The target is a pyridoxamine 5'-phosphate oxidase family protein from Lentzea: MPLTREECLGLLRSVRVGRIIFTQHALPAVRPVPYRVDDGALIVRLPDDVPVYAAHDTVVAFEADDVSQDVACSWTVTVVGHAVEHPDPDQPGRWLLIPVEMVSGRRILEPCTYSE

The starting binder is a nanobody, numbered sequentially along its chain: EVQLLESGGGLVQPGGSLRLSCAASGRTSDIIFMAWFRQAPGKERELVSEIDEDGSTNYADSVKGRFTISRDNSKNTLYLQMNSLKPEDTAVYYCNALGQRGGDLSAYWGQGTLVTVSS

The two are predicted to dock like this:
């Protein structure tokens, strides 16, 4: 059973680390990144060795997951969006905004039941 | 390799204040972010506030102006000052730290401390 957009957004708010997938030096790159959800978008902090121009104005993917104490309730959520630099007067050039343009999510195993 | 221990939760009346503490131990030099999350009954866990190693902070809209996150680097301790508490702030509050080593990020969670806002 696929998760709804609202279910995906709720799950994205429950963890702090995901993976951004973008193009670097003409090859796909995958980097773990801290993030938050803000008003239907992901605000992602890029690693220190990734300049914002590497991902600014590009289509990127982002994935977050949580392996819970019950594997049947573990989940994954994937976002695709056109990423842009997130303006932050206190920390310019370190944050990327990824609008949640496409989102999909699923339980790792179904059905998911919260027991005990 | 980071251990987090929360304290300071309790029962408080609406409009009251509490200060939560989170002591970090272990490989604390790897920590690049610390944060407070909360989980109210029947809801998903959510970010309340975060602070990075440079002292920059962020807050959920629902707590802006009422909550203040701070960090004492000399004691490896994270604080959350919660003022003007409301019944909807009732939740288990979790301390979270992100450690970075090389290209890897690791998330560490405390056991949680219960805050109940009720008359």
């Amino acid at each position: 059973m696929p998760l709804t957009r609202e279910e995906c957004l709720g799950l994205l708010r429950s963890v702090r680390v995901g993976r951004i997938i973008f193009t670097q030096h003409a090859l796909p790159a995958v980097r773990p990144v801290p993030y938050r959800v803000d008003d239907g978008a992901l605000i992602v902090r890029l690693p220190d060795d990734v300049p914002v121009y590497a991902a600014h104005d590009t289509v990127v993917a982002f994935e977050a997951d949580d392996v819970s104490q019950d594997v049947a309730c573990s989940w994954t959520v994937t976002v695709v969006g056109h990423a842009v630099e997130h303006p932050d007067p206190d920390q310019p050039g370190r944050w990327l905004l990824i609008p949640v343009e496409m989102v999909s999510g699923r339980r790792i195993l179904e059905p998911c039941t919260y027991s005990e | 390799e980071v251990q987090l221990l929360e304290s300071g939760g309790g029962l408080v009346q609406p409009g009251g204040s509490l200060r939560l503490s989170c002591a970090a131990s272990g490989r604390t030099s790897d920590i690049i972010f610390m944060a407070w999350f909360r989980q109210a009954p029947g809801k998903e866990r959510e970010l309340v506030s975060e602070i990075d190693e440079d002292g920059s902070t962020n807050y959920a809209d629902s707590v802006k102006g009422r909550f203040t996150i701070s960090r004492d680097n000399s004691k490896n301790t994270l604080y959350l000052q919660m003022n003007s508490l409301k019944p909807e702030d009732t939740a288990v509050y979790y301390c979270n730290a992100l450690g970075q080593r090389g290209g890897d990020l690791s998330a560490y969670w405390g056991q949680g401390t219960l805050v109940t806002v009720s008359s």

All structures here are computed models of the complex, and all binding outcomes are predicted rather than measured.

The first variant, N58Y, changes a binder CDR2 residue that rests against target R36. The substitution is predicted to improve binding, and the variant becomes the parent. Tyrosine keeps that contact, while binder L47 also reaches R36 and binder D52 gains a salt bridge to target R45. An aromatic ring probably offers the arginine a broader surface than asparagine does.

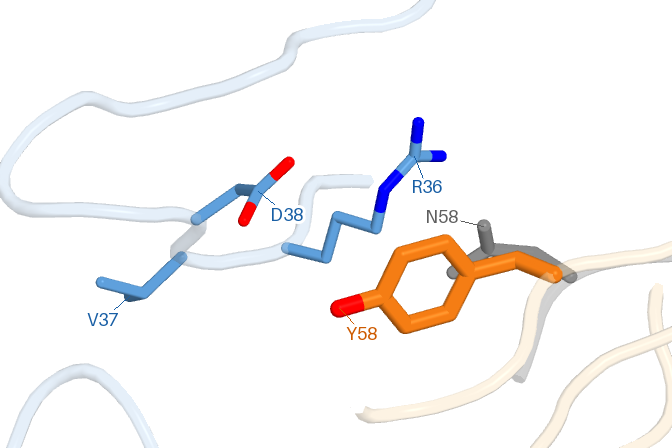
N58Y beside target R36, V37 and D38, with the old side chain gray, the new one orange and target residues blue. In every panel, a dashed line is a polar contact in that particular model; the description keeps to bonds found in a majority of the models.

F33Y adds a hydroxyl to a CDR1 ring that contacts target P34, R45 and W95. This variant scores below the parent. Y33 hydrogen-bonds to target R45 and touches R16, but leaves P34 and W95, and binder D52 loses its salt bridge. The new polar contact apparently does not repay the lost packing.

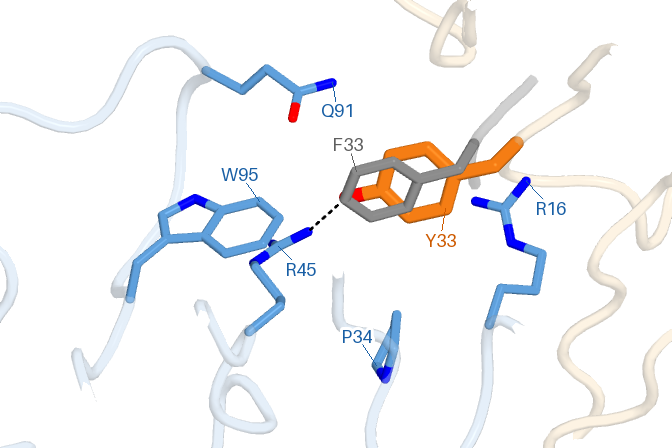
F33Y among target R16, P34, R45, Q91 and W95.

F33L+D52Y+L105M alters the same ring, the CDR2 aspartate bonded to target R45 and Q91, and a CDR3 leucine lying on target V17, P32, V33 and P34. Predicted binding is reduced. M105 retains the leucine's partners, L33 touches target R16 and P34, and Y52 lies against target R45 and W95 without the aspartate's polar bonds. Any of the three could be responsible.

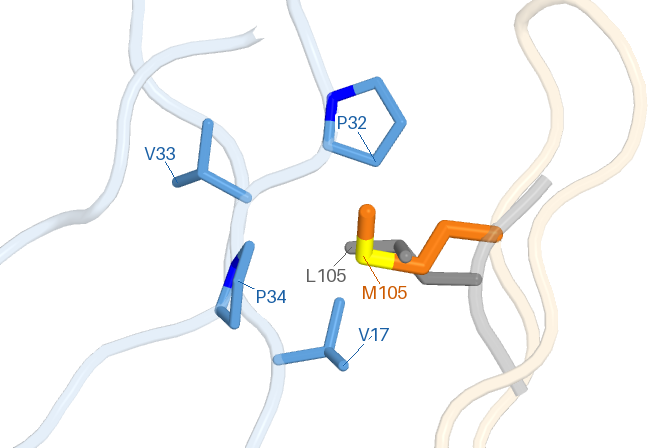
L105M against target V17, P32, V33 and P34.

In E50D+D52N+Y58N, all within CDR2, the original E50 forms salt bridges with target R16 and R36, D52 pairs with target R45, and Y58 covers R36. The variant greatly underperforms in silico. The shorter D50 reaches only R16, N52 has no stable partner, and binder L47 leaves R36, although N58 still touches it. Weaker engagement of the target's arginines is a plausible combined cause.

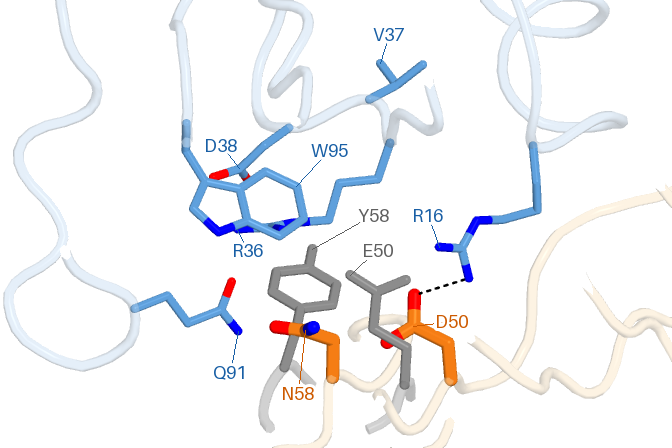
E50D and Y58N near target R16, R36, D38, Q91 and W95.

Y58Q replaces the ring on target R36 with a flexible amide. It scores far below the parent. Q58 makes no lasting contact, and binder L47, D52 and N96 lose interactions with target arginines, despite new contacts from binder E44 to target R107 and Y114. This single substitution suggests that the ring helps seat the surrounding interface.

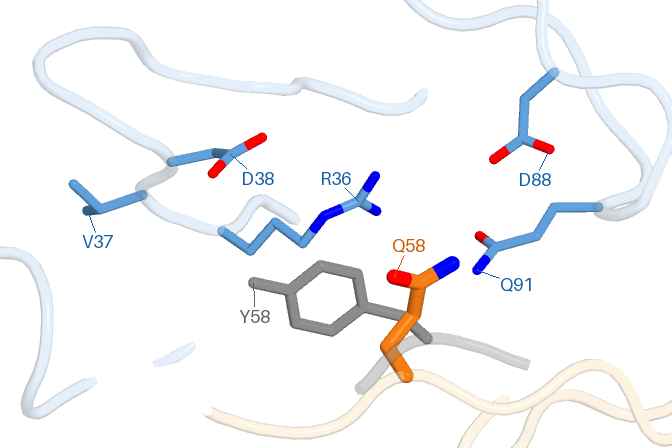
Y58Q with target R36, V37, D38, D88 and Q91.

L105V shortens the binder side chain that spans target V17, P32, V33 and P34. The change is predicted to impair binding severely. Valine only grazes this nonpolar patch, and a new salt bridge between binder E44 and target R107 does not compensate. The position seems to need reach as well as hydrophobicity.

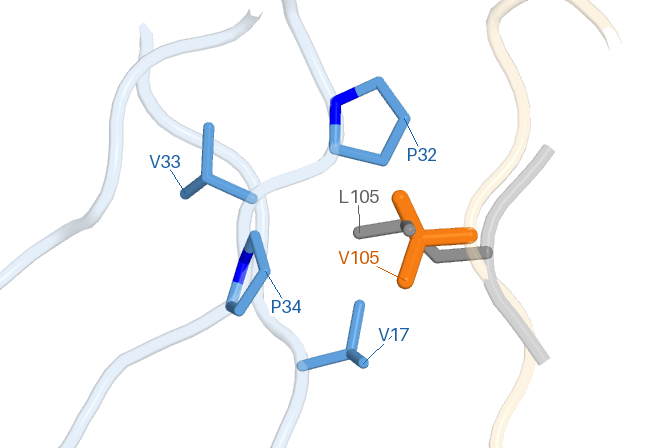
L105V facing target V17, P32, V33 and P34.

E50W+D54Y puts aromatic rings in place of two CDR2 acids, of which E50 pairs with target R16 and R36 and D54 has no consistent contact. By the score, the variant is far inferior. It cannot be placed reliably on the target, so its contacts are unknown. A bulky, uncharged tryptophan may fit poorly between the arginines, although its effect is not isolated.

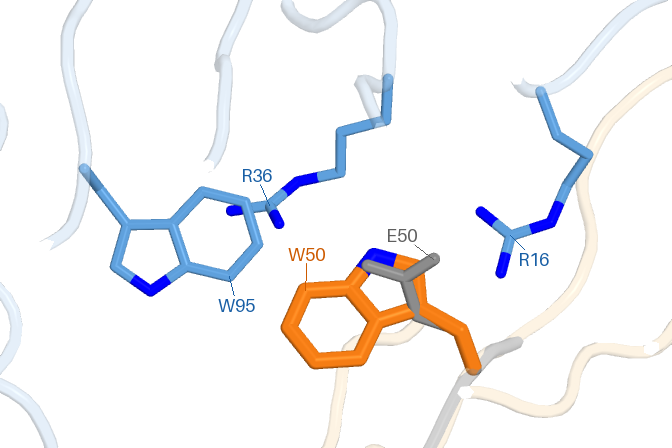
E50W laid onto the parent's pose, with target R16, R36 and W95.

S56G+G103E changes a CDR2 serine hydrogen-bonded to target Q91 and a CDR3 glycine that skims target P32. The variant outperforms the parent in silico, and both substitutions are carried forward. E103 forms a salt bridge with target R31, though it also approaches the like-charged target D49. G56 makes only faint contact, binder E50 picks up a hydrogen bond to Q91, and binder D52 loses its salt bridge. The gain could come from the new charge pair, the rearranged CDR2 contacts, or both.

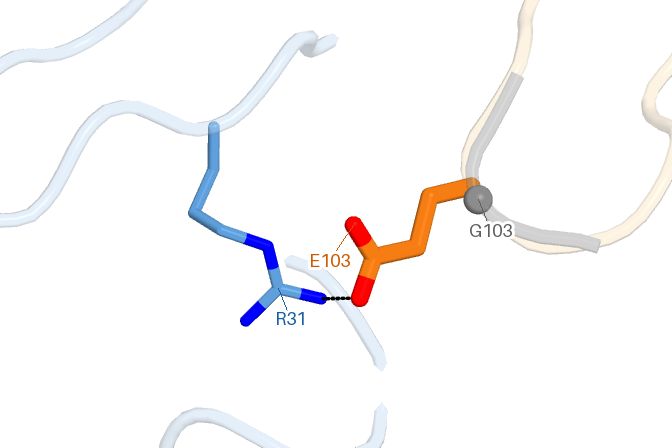
G103E beside target R31.

F33W+L98Y+L105K replaces three hydrophobic binder residues: F33 on target P34, R45 and W95, L98 in CDR3 on target V17 and P34, and L105 on the nonpolar patch. Predicted binding falls sharply. Modeling gives no dependable arrangement of the complex. Larger rings and a charge on a nonpolar surface are both possible liabilities.

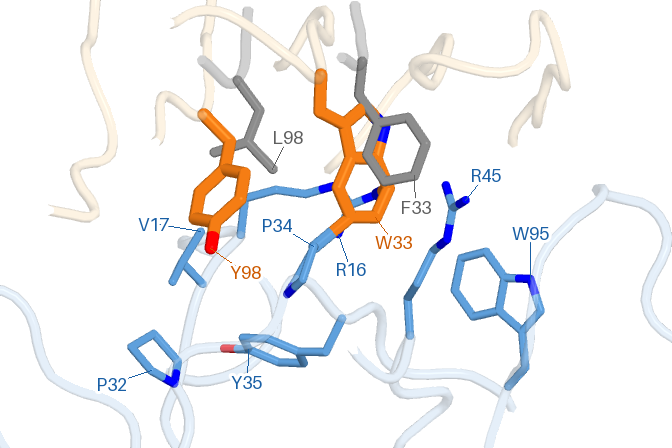
F33W and L98Y with target R16, V17, P32, P34, R45 and W95.

G99T+S106Y+A107D alters three CDR3 residues that have no persistent contact with the target. This variant scores above the parent and replaces it. D107 now lies against target R16, while T99 and Y106 remain without stable partners. Binder L98 shifts from target V17 to R16, and binder L105 gives up target P34. An acid near R16 may be favorable, but no salt bridge appears, and an effect on loop shape is also possible.

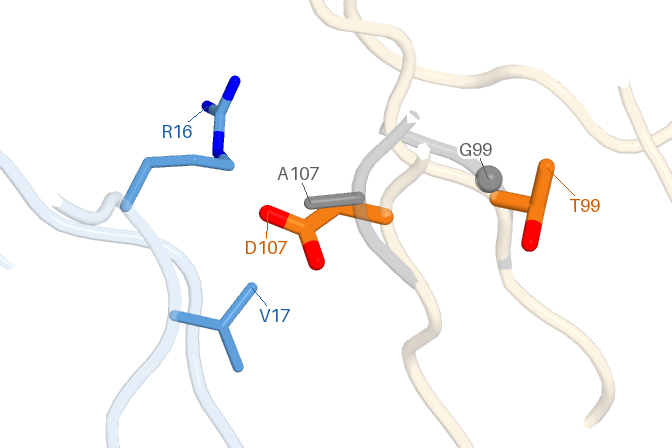
A107D and G99T with target R16 and V17.

G56L+L98Y enlarges a glycine that brushes target Q91 and P92 and a leucine that sits on target R16 and P34. The pair is predicted to impair binding strongly. L56 adds little contact, and Y98 lies on target V17 and P34. Binder E53 gains a salt bridge to target R45, but the binder's own framework R45 loses its backbone-to-backbone hydrogen bond with target S14. The added bulk may displace the binder.

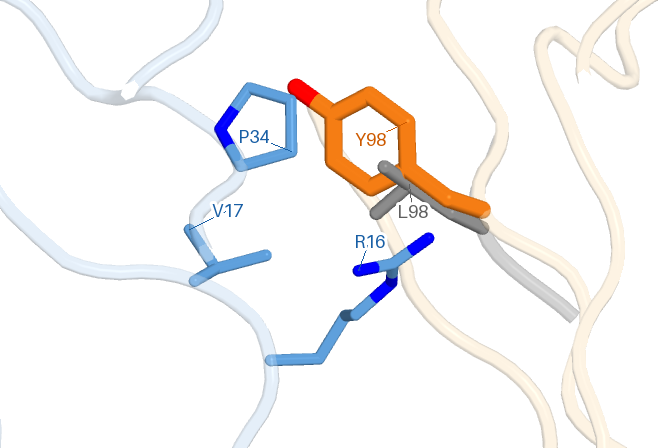
L98Y next to target R16, V17 and P34.

E50D+Y58D+E103I acts on the binder's partners for three target arginines: E50 bridges R16 and R36, Y58 covers R36 along with target D90 and Q91, and E103 pairs with R31. The variant scores far below the parent. D50 keeps the bridge to R16 but not R36, and I103 makes only slight contact. D58 forms a salt bridge with R36 but sits near the like-charged D90, suggesting that an acid is a poor replacement for the ring.

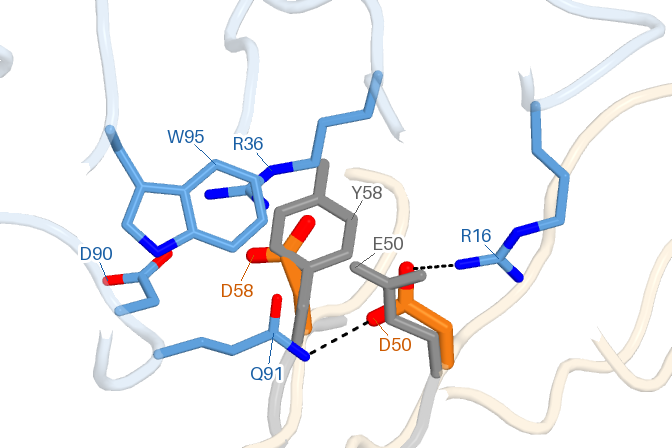
E50D and Y58D among target R16, R36, D90, Q91 and W95.

D52S+L105P changes an aspartate now only marginally in contact with target Q91 and P92, together with the leucine on target V17, P32 and V33. Predicted binding is greatly reduced. S52 meets P92, and P105 keeps the leucine's partners and adds target P34, so the contacts explain little, although binder E103 no longer lies closely against target R31. Proline may restrict the CDR3 backbone unfavorably.

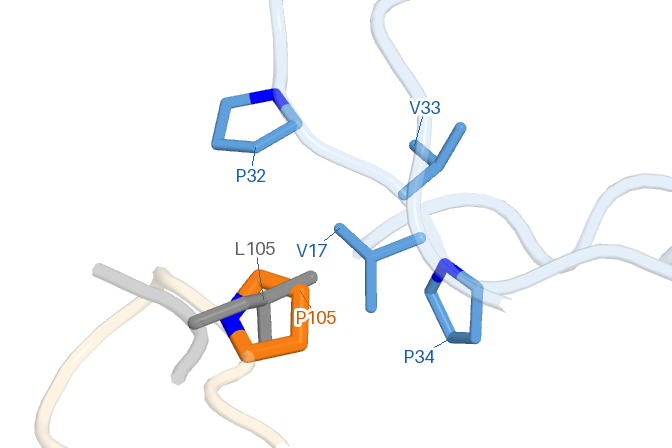
L105P with target V17, P32, V33 and P34.

Y58N+E103G restores two starting residues, removing the ring on target R36, D90 and Q91 and the acid paired with target R31. The variant underperforms by a wide margin in silico. N58 touches only R36, G103 scarcely reaches target P32, and binder framework residues E44, R45 and L47 lose interactions. The result fits a supporting role for the tyrosine, though the two effects are not separated.

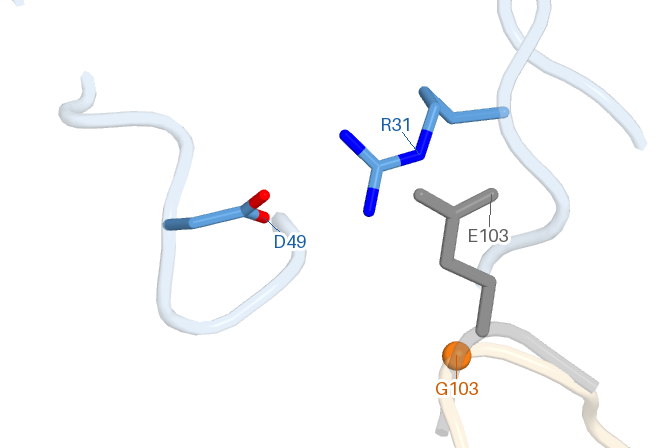
E103G near target R31 and D49.

L98Y is next made alone, at the leucine contacting target R16 and P34. It is markedly inferior by the score. Tyrosine hydrogen-bonds to the backbone of target R16 and V17 but leaves P34. Binder N96 loses its hydrogen bond to R16, binder D107 parts from that arginine, and binder L105 parts from V17. The ring appears to make its new bonds at the expense of its neighbors.

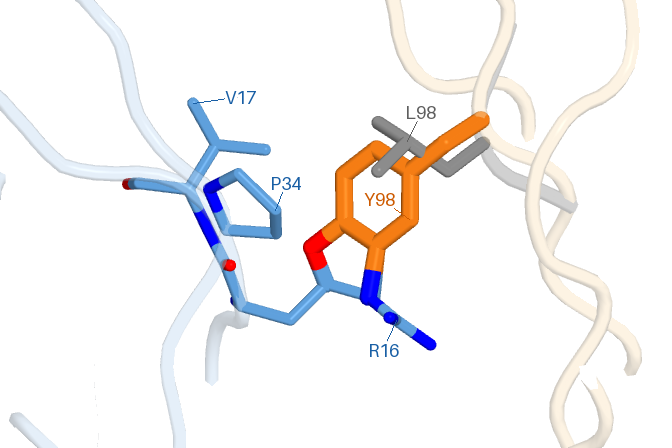
L98Y alongside target R16, V17 and P34.

L105E introduces an acid where leucine covers target V17, P32 and V33. Predicted binding drops steeply. Glutamate makes only glancing contact with the patch, and binder L98 loses target R16. These nonpolar side chains probably offer a carboxylate nothing in return for shedding water.

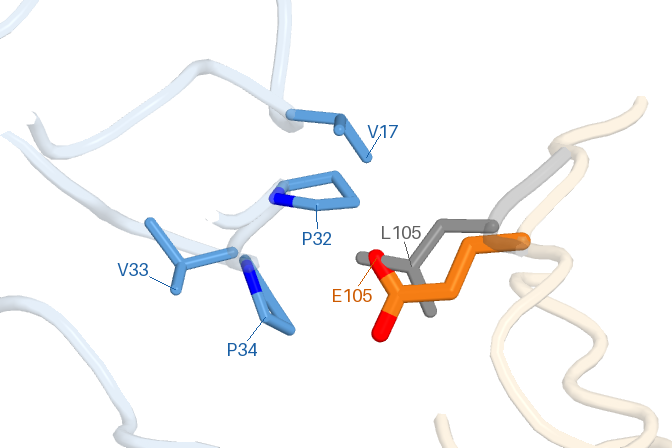
L105E opposite target V17, P32, V33 and P34.

E50D+E103A shortens the acid bridging target R16 and R36 and removes the one paired with target R31. Predicted binding is essentially unchanged, and the parent is retained. D50 still bonds to target R16 and Q91, but the salt bridges to R36 and R31 disappear. New contacts from the binder G56 backbone to Q91 and from binder L105 to target P34 may compensate. Neither bridge appears indispensable, which points toward Y58 in the earlier losses that combined these positions with it.

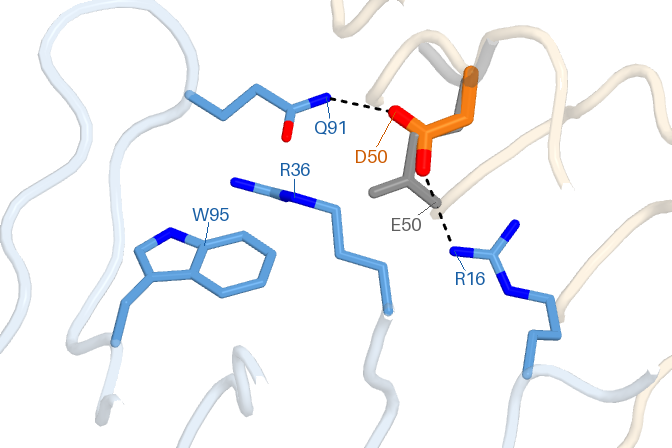
E50D with target R16, R36, Q91 and W95.

E50S+D54E+D107Y changes three binder acids: E50 between target R16 and R36, D54 at the edge of target P92, and D107 against R16. The variant scores far below the parent. Its placement is too uncertain for contacts to be assigned. Removing two negative charges around R16 is a plausible cause.

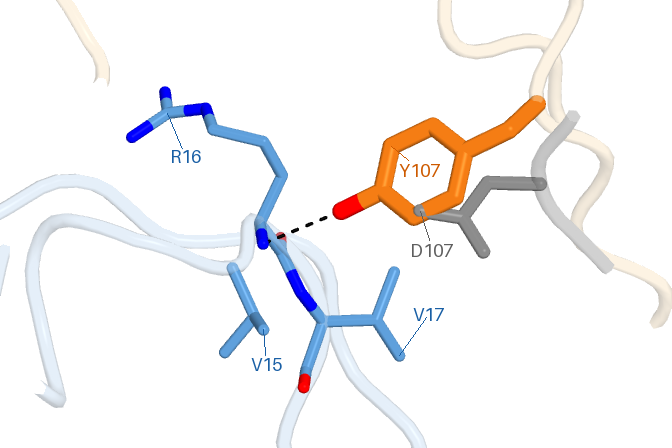
D107Y with target V15, R16 and V17.

The best design overall carries S56G+N58Y+G99T+G103E+S106Y+A107D. Its interface is modeled with confidence, and it is predicted to bind far better than the starting nanobody.

Its sequence is: EVQLLESGGGLVQPGGSLRLSCAASGRTSDIIFMAWFRQAPGKERELVSEIDEDGGTYYADSVKGRFTISRDNSKNTLYLQMNSLKPEDTAVYYCNALTQRGEDLYDYWGQGTLVTVSS

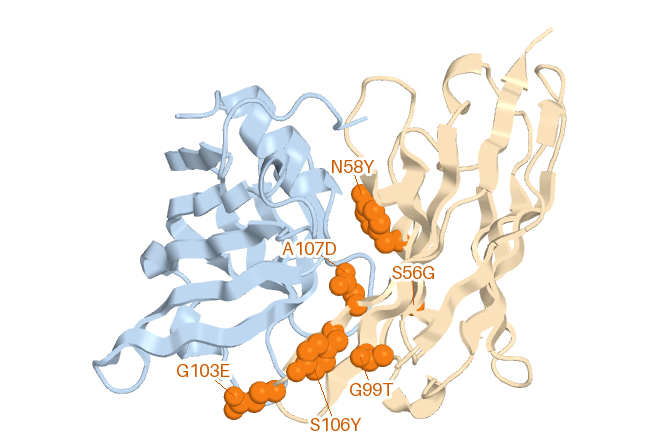
The final complex, with the target pale blue, the binder pale orange and side chains that differ from the start as orange spheres.

The predictions favor a binder that surrounds this target's arginines with aromatic and acidic side chains and covers its nonpolar patch with leucine. Single substitutions give the clearest support to tyrosine at binder position 58 on target R36, leucine at 105 on target V17, P32 and V33, leucine at 98 on target R16 and P34, and phenylalanine at 33 on target R45 and W95. An acid at binder position 50 that reaches target R16 also appears favored, and aspartate can suffice. Acids at binder positions 103 and 107 accompany predicted gains, but neither is tested alone, and the salt bridge to target R31 may be dispensable.

The predictions disfavor replacing the binder's ring at 58 with an amide or acid, putting a shorter, charged or backbone-constraining residue at 105, and introducing tyrosine at 33 or 98. In these models, an extra hydrogen bond or salt bridge seldom makes up for disturbed packing at those positions.